# Side-chain swaps in a minibinder against an actinomycete monooxygenase-domain protein

The target is an antibiotic biosynthesis monooxygenase domain-containing protein from Actinomycetes, and the sequence used may cover only one domain. The site is a glycine-rich, largely helical stretch, together with a neighbouring loop and strands.

Target sequence: MSAVIVVATISPQPGKEDEVRAAILTAIDKVHQEPGCELYALHQSATGNEFVMIEKWETADALKVHGGAPALTELGGAIGGLLAGPLDVKTFTAVPAGDADKGAL

Starting binder, 89 residues: SSKDFSKEELKKLYEVYKKQYKKFKEKGDPVYKYEGMLYFTFQYYKQAGIVDKELLKVLVKTAEELKKSSDEEGKEKLKEFIKEVKEEL

Folding the sequences together gives this model.
């Protein structure tokens, strides 16, 4: 079974960016304790109005468990009413290349 | 497969929602926050390609139960969520 890379884009309503960021930061410690979580790393767009969570899950089953886990459901409850658009989630499998540290997550 | 849910997995998911609902209710949080927790799971699974009709039925069941204790705004939000989920059934 292969690792799954996830890119999740979170788009706060104008003026809600700080509140959304704070709620996500609260969720991160819990997500890092979930079985099979290998990366869960928050990024903010240069314009400040979007966030991207870049994730690595050991297996597809670990990702499935995460999708229904308390950390994500609590986060959805905290910020679901603060978003300007739908949560965008895309999944990928790595295509390793070159230097092992630079060419794959 | 990793895209399908066993009855045990669905039971565990439903218990997560029940526990979270109790936590929000004890805090006095608006009921529409419960729609947000269902919405994230639904969008996450749908957009990640993890879709299972029995899962969607659990989401609808949970939303129907939350409507019973919701104010009018929460009822309208949950009705729209249920409609959206049923479009995938």
């Amino acid at each position: 079974m292969s690792a799954v890379i996830v890119v999740a884009t979170i788009s706060p309503q104008p003026g809600k960016e700080d509140e959304v960021r704070a709620a996500i930061l609260t969720a991160i410690d819990k997500v890092h304790q979930e079985p099979g979580c290998e990366l869960y790393a928050l990024h903010q767009s240069a314009t400040g109005n979007e966030f991207v969570m870049i994730e690595k899950w050991e297996t597809a089953d670990a990702l499935k468990v995460h999708g229904g886990a308390p950390a994500l459901t609590e986060l959805g409850g905290a910020i679901g009413g603060l978003l300007a658009g739908p949560l965008d989630v895309k999944t990928f499998t790595a295509v390793p290349a070159g230097d092992a540290d630079k060419g794959a997550l | 497969s990793s895209k399908d849910f066993s009855k045990e997995e669905l039971k565990k998911l439903y218990e997560v929602y029940k526990k979270q609902y109790k936590k929000f209710k004890e805090k006095g949080d608006p009921v529409y926050k419960y729609e947000g927790m269902l919405y994230f799971t639904f969008q996450y699974y749908k957009q990640a390609g993890i879709v299972d009709k029995e899962l969607l039925k659990v989401l609808v069941k949970t939303a129907e139960e939350l409507k019973k204790s919701s104010d009018e705004e929460g009822k309208e939000k949950l009705k729209e969520f249920i409609k959206e989920v049923k479009e995938e059934l």

The binder's N-terminal loop meets target D61 and K64. Its first helix runs past target G68, P70, T73, E74 and G77, while its second sets F40 and Y44 against a largely nonpolar patch around target L72 and L87. All structures and binding effects described here are computed, not measured. Each mutant is compared with its parent, the best design so far.

## 1. Positions 33 and 37

With K to Q at position 33 and M to R at position 37, predicted binding is severely impaired. In the parent, these second-helix residues rest against target G77 and T73 respectively. The mutant cannot be placed reliably on the target. A bulky, charged arginine may fit poorly where methionine lay, but the two effects cannot be separated.

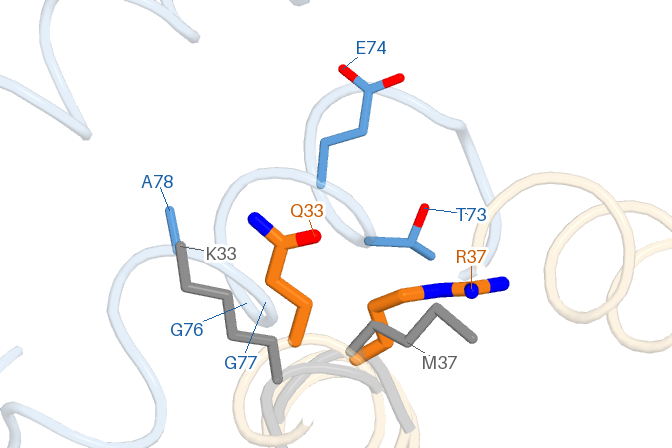
The swaps K to Q at position 33 and M to R at position 37 near target T73 and G77, with old side chains gray, new ones orange and target residues blue. Each close-up shows one of several predicted models, with close polar atoms joined by dashes; the discussion ignores those that don't recur across predictions.

## 2. Position 9

Computed affinity after E to Q at position 9 stands about level with that of the parent, which is retained. This first-helix residue trades a salt bridge with target K64 for a hydrogen bond to target D61. Binder S2 also loses contact with target A60, and binder T41 its hydrogen bond to target G67. The salt bridge appears replaceable, at least by another polar contact.

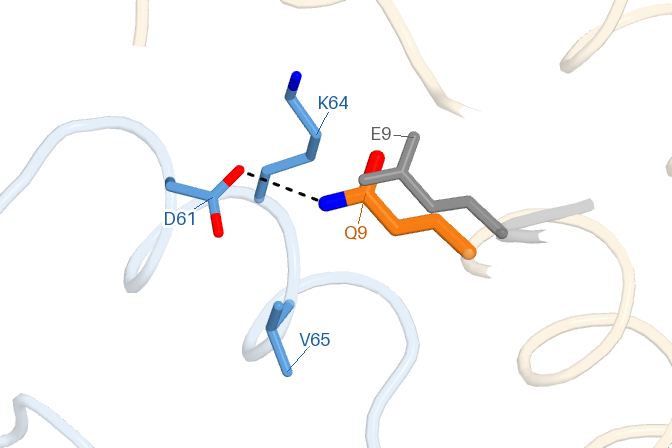
E to Q at position 9, beside target D61, K64 and V65.

## 3. Position 33

For K to M at position 33, the prediction is that binding is sharply down. The parent's lysine lies against target G77, whereas the mutant has no dependable bound arrangement. Methionine keeps a long side chain but drops the charge, so the charge may matter, although a contact with glycine does not explain why.

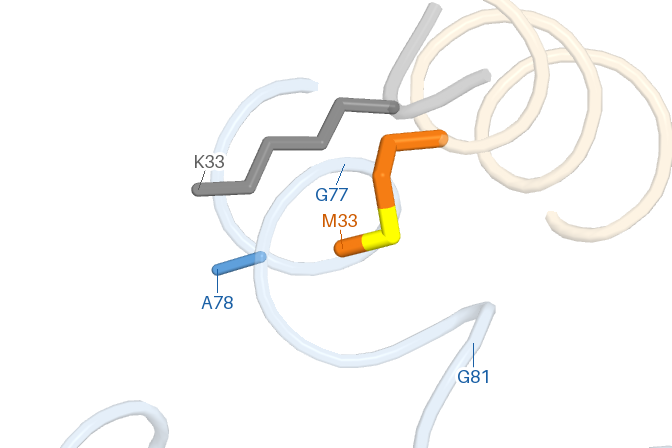
K to M at position 33, with target G77, A78 and G81.

## 4. Positions 5 and 20

If F to Y at position 5 and Q to K at position 20 are made together, the binder is expected to bind far worse. In the parent, F5 in the N-terminal loop touches target K64, and Q20 in the first helix touches target E74. Lysine might seem a natural partner for that glutamate, but no trustworthy model of the complex emerges to show what either new residue does.

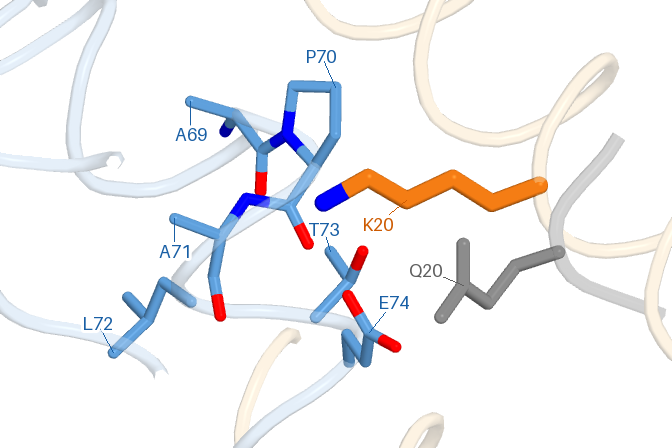
Q to K at position 20, with the mutant overlaid on the parent's pose near target P70, T73 and E74.

## 5. Position 5

Once F to Y at position 5 is considered alone, binding is expected to decrease relative to the parent. Tyrosine still lies against target K64 and adds a hydrogen bond to its backbone, while binder S2 loses target A60. The new bond may not repay the cost of taking a hydroxyl out of water. The drop is milder than in mutant 4, suggesting that lysine at binder position 20 does further harm there.

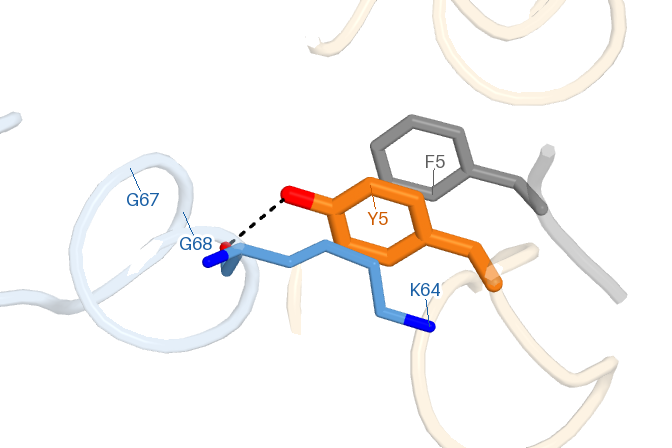
F to Y at position 5, beside target K64, G67 and G68.

## 6. Position 16

Under V to L at position 16, modelled binding is improved. Both side chains reach from the first helix to target P70, and binder Q20 now also meets target T73. The longer leucine plausibly fills the space beside the proline ring more fully. This mutant becomes the parent.

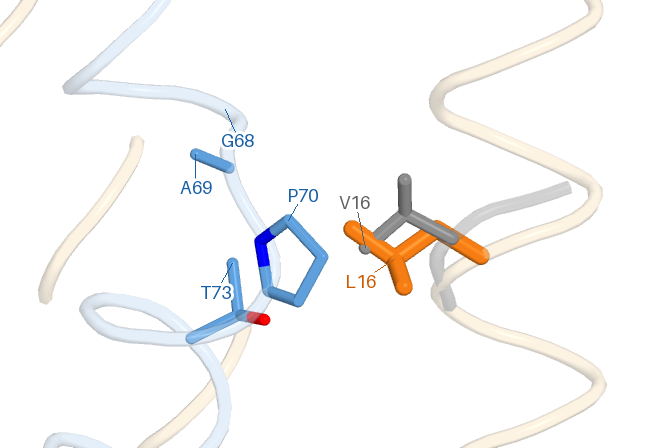
V to L at position 16, with target G68, A69, P70 and T73.

## 7. Positions 9 and 37

Predicted affinity after E to A at position 9 and M to E at position 37 stands far below that of the parent. The swaps remove the salt bridge to target K64 and put a charge where methionine met target T73, and the mutant's placement is uncertain. Since mutant 2 tolerates losing that bridge, suspicion falls on binder position 37, though neither swap is tested alone.

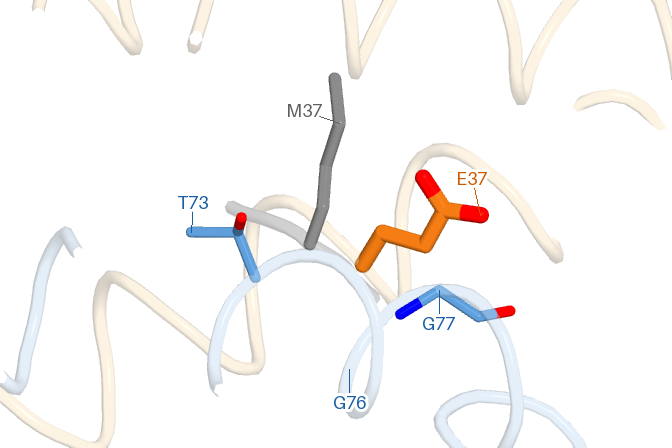
M to E at position 37, near target T73, G76 and G77.

## 8. Position 24

The computed call for F to M at position 24 is that binding is essentially flat. The first-helix phenylalanine covers target G77, which methionine only grazes, and binder Q20 loses contact with target E74. An aromatic ring seems unnecessary here, but the swap is not adopted.

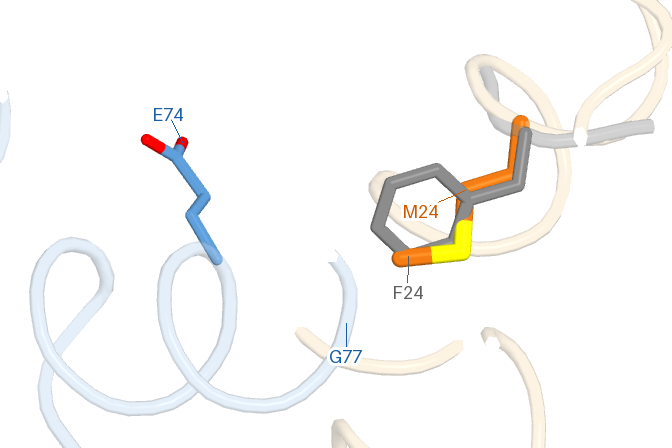
F to M at position 24, beside target E74 and G77.

## 9. Position 41

If T to L at position 41 is made, the binder is predicted to bind better. This second-helix residue gives up a hydrogen bond to the backbone of target G67 and settles against target L72 and T73. Binder M37 gains contact with target G76 and G77, and binder Y44 a hydrogen bond to target H66. Binder Q20 loses its hydrogen bonds to target P70 and T73, along with its packing against the latter. Closer nonpolar packing apparently outweighs the lost bonds, and the swap is carried forward.

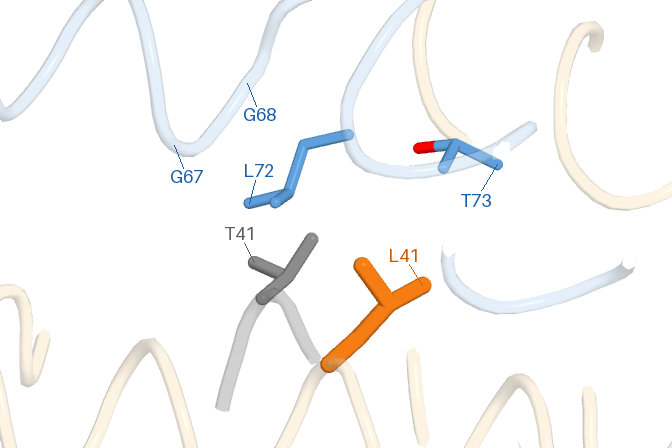
T to L at position 41, with target G67, G68, L72 and T73.

## 10. Position 41

With L to I at position 41, binding is expected to fall steeply relative to the parent. Isoleucine touches the same target residues, L72 and T73. Binder Y44 loses its hydrogen bond to target H66, yet binder F40, Y44 and Y45 each gain a contact, so the contacts hardly explain the size of the drop. Isoleucine branches closer to the backbone than leucine and may fit awkwardly between the helices.

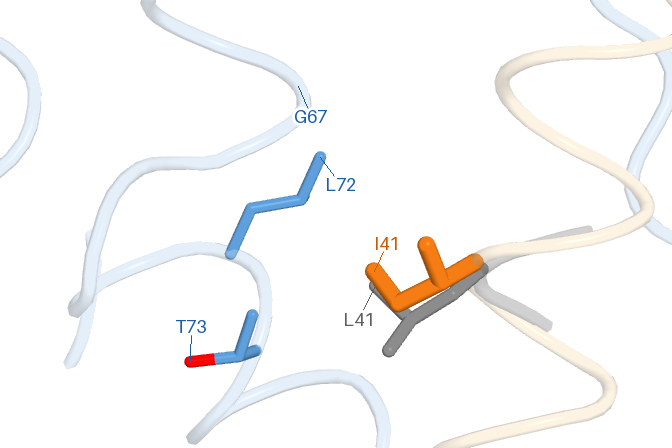
L to I at position 41, near target G67, L72 and T73.

## 11. Position 45

Under Y to D at position 45, predicted binding is impaired. The second-helix tyrosine lies over target G67 and hydrogen bonds to its backbone. Aspartate keeps the contact but not the bond, and new contacts of binder Y39 and F40 with target P86 and L83 do not compensate. A short, charged side chain probably suits this bare backbone less than a broad ring bearing a hydrogen-bond donor.

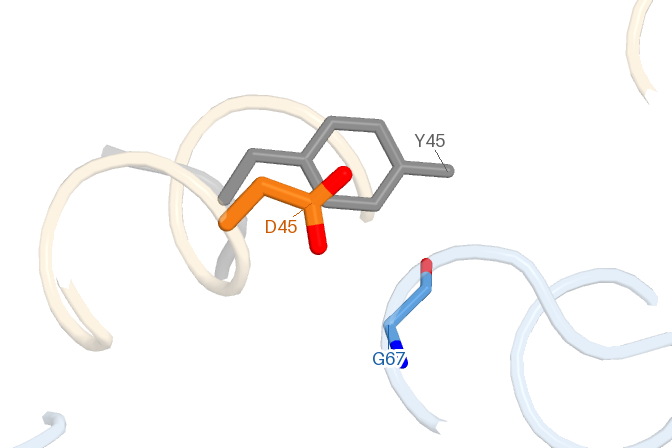
Y to D at position 45, beside target G67.

## 12. Positions 24 and 66

Modelled affinity after F to M at position 24 and L to V at position 66 stands above that of the parent. Methionine maintains the contact with target G77, and binder Q20 regains target T73. Binder position 66, in the third helix, has no consistent target contact before or after. The methionine swap alone is neutral in mutant 8, so valine may act indirectly, but the parent also differs and the credit cannot be assigned. Both swaps are kept.

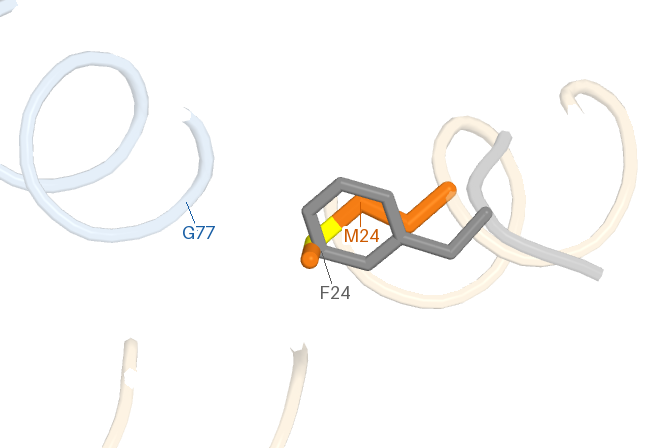
F to M at position 24, with target G77.

## 13. Position 5

For F to R at position 5, the prediction is that binding is roughly unchanged. Arginine lies against target K64 as phenylalanine does, perhaps using its aliphatic stem while holding its charge away from the lysine. That flexibility could explain why it is tolerated where rigid tyrosine is not. The parent keeps phenylalanine.

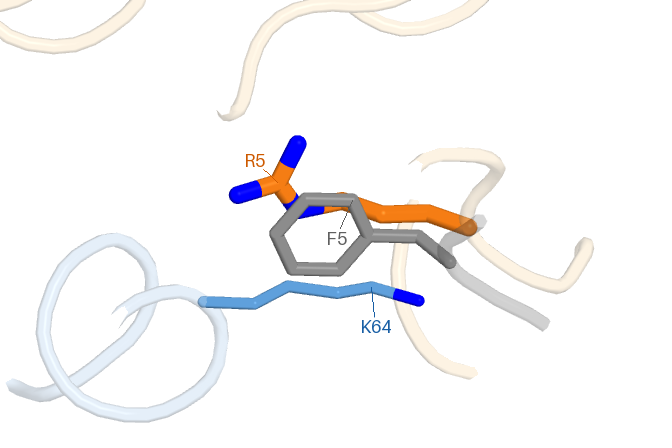
F to R at position 5, beside target K64.

## 14. Positions 3 and 17

If K to F at position 3 and Y to F at position 17 are made, the binder is expected to bind about equally well. The loop residue at position 3 shifts from target D61 to target A60 and K64, while the first-helix ring at position 17 stays on target T73. The tyrosine hydroxyl looks dispensable, unless the two effects cancel. Neither swap is kept.

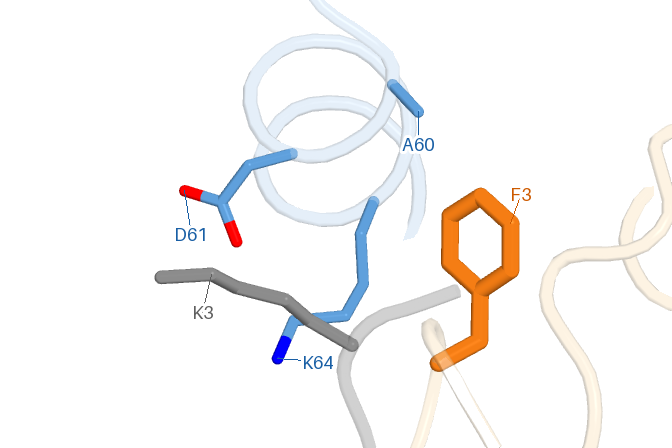
K to F at position 3, near target A60, D61 and K64.

## 15. Position 41

Once L to Q at position 41 is introduced, binding is expected to decrease greatly relative to the parent. Glutamine hydrogen bonds to the backbone of target G67, as threonine did, and touches target T73 but not L72. Binder F40 loses target L75, and binder Y44 and Y45 lose hydrogen bonds to target E55 and G67. New polar links from binder Q20 and K23 to target T73 and E74 do not make up for this. A polar residue here seems to unsettle the neighbouring aromatics.

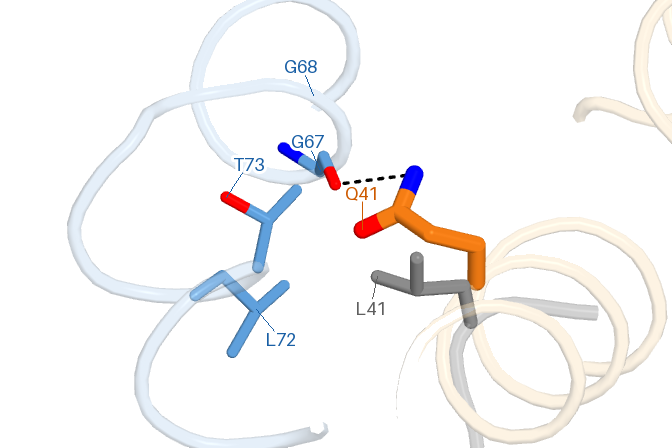
L to Q at position 41, with target G67, G68, L72 and T73.

## 16. Positions 16 and 41

Under L to M at position 16 and L to I at position 41, computed binding is heavily impaired. Methionine adds target G68 and A69 to leucine's contacts with P70 and T73. Isoleucine, however, leaves target L72 and only brushes T73, and binder Y44 loses its hydrogen bond to target E55. Given mutant 10, isoleucine could account for the drop, leaving methionine's effect unknown.

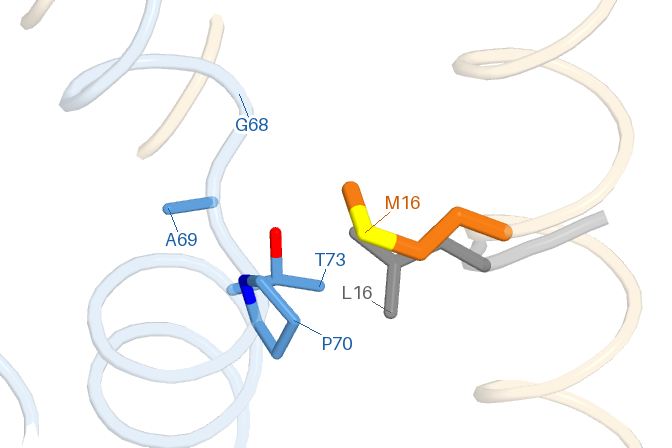
L to M at position 16, near target G68, A69, P70 and T73.

## What the target favors

The best design is mutant 12, predicted to bind far better than the start, with a confidently modelled interface. It carries V to L at position 16, F to M at position 24, T to L at position 41 and L to V at position 66.

Final binder: SSKDFSKEELKKLYELYKKQYKKMKEKGDPVYKYEGMLYFLFQYYKQAGIVDKELLKVLVKTAEEVKKSSDEEGKEKLKEFIKEVKEEL

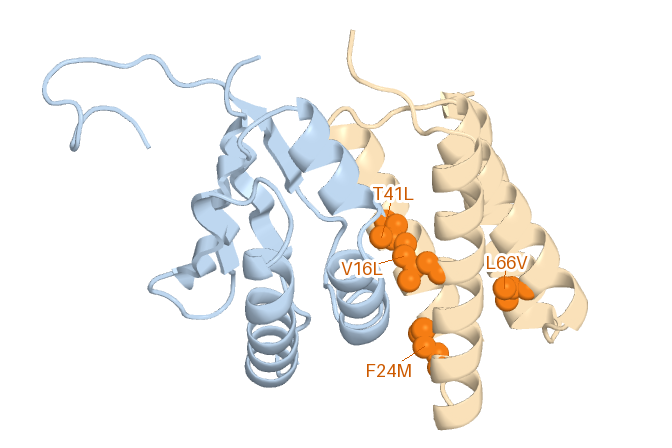
The whole final complex, with the target pale blue, the binder pale orange and side chains that differ from the start as orange spheres.

The predictions favor a second helix with closely fitted nonpolar and aromatic side chains. Binder F40 and Y44, never varied, spread across the patch around target L72 and L87, with Y44 hydrogen bonding to target E55. Binder position 41 prefers leucine to threonine, isoleucine or glutamine, and position 45 prefers tyrosine to aspartate. On the first helix, leucine at position 16 suits target P70 better than valine does, while position 24 accepts phenylalanine or methionine, the latter favored together with valine at binder position 66.

Binder positions 3, 9 and 17 appear more forgiving, and position 5 accepts phenylalanine or arginine, though tyrosine does worse. The predictions argue against replacing binder K33 and, from paired swaps only, against a charge at position 37 or lysine at position 20. Overall, they favor well-shaped packing against this glycine-rich surface over added hydrogen bonds.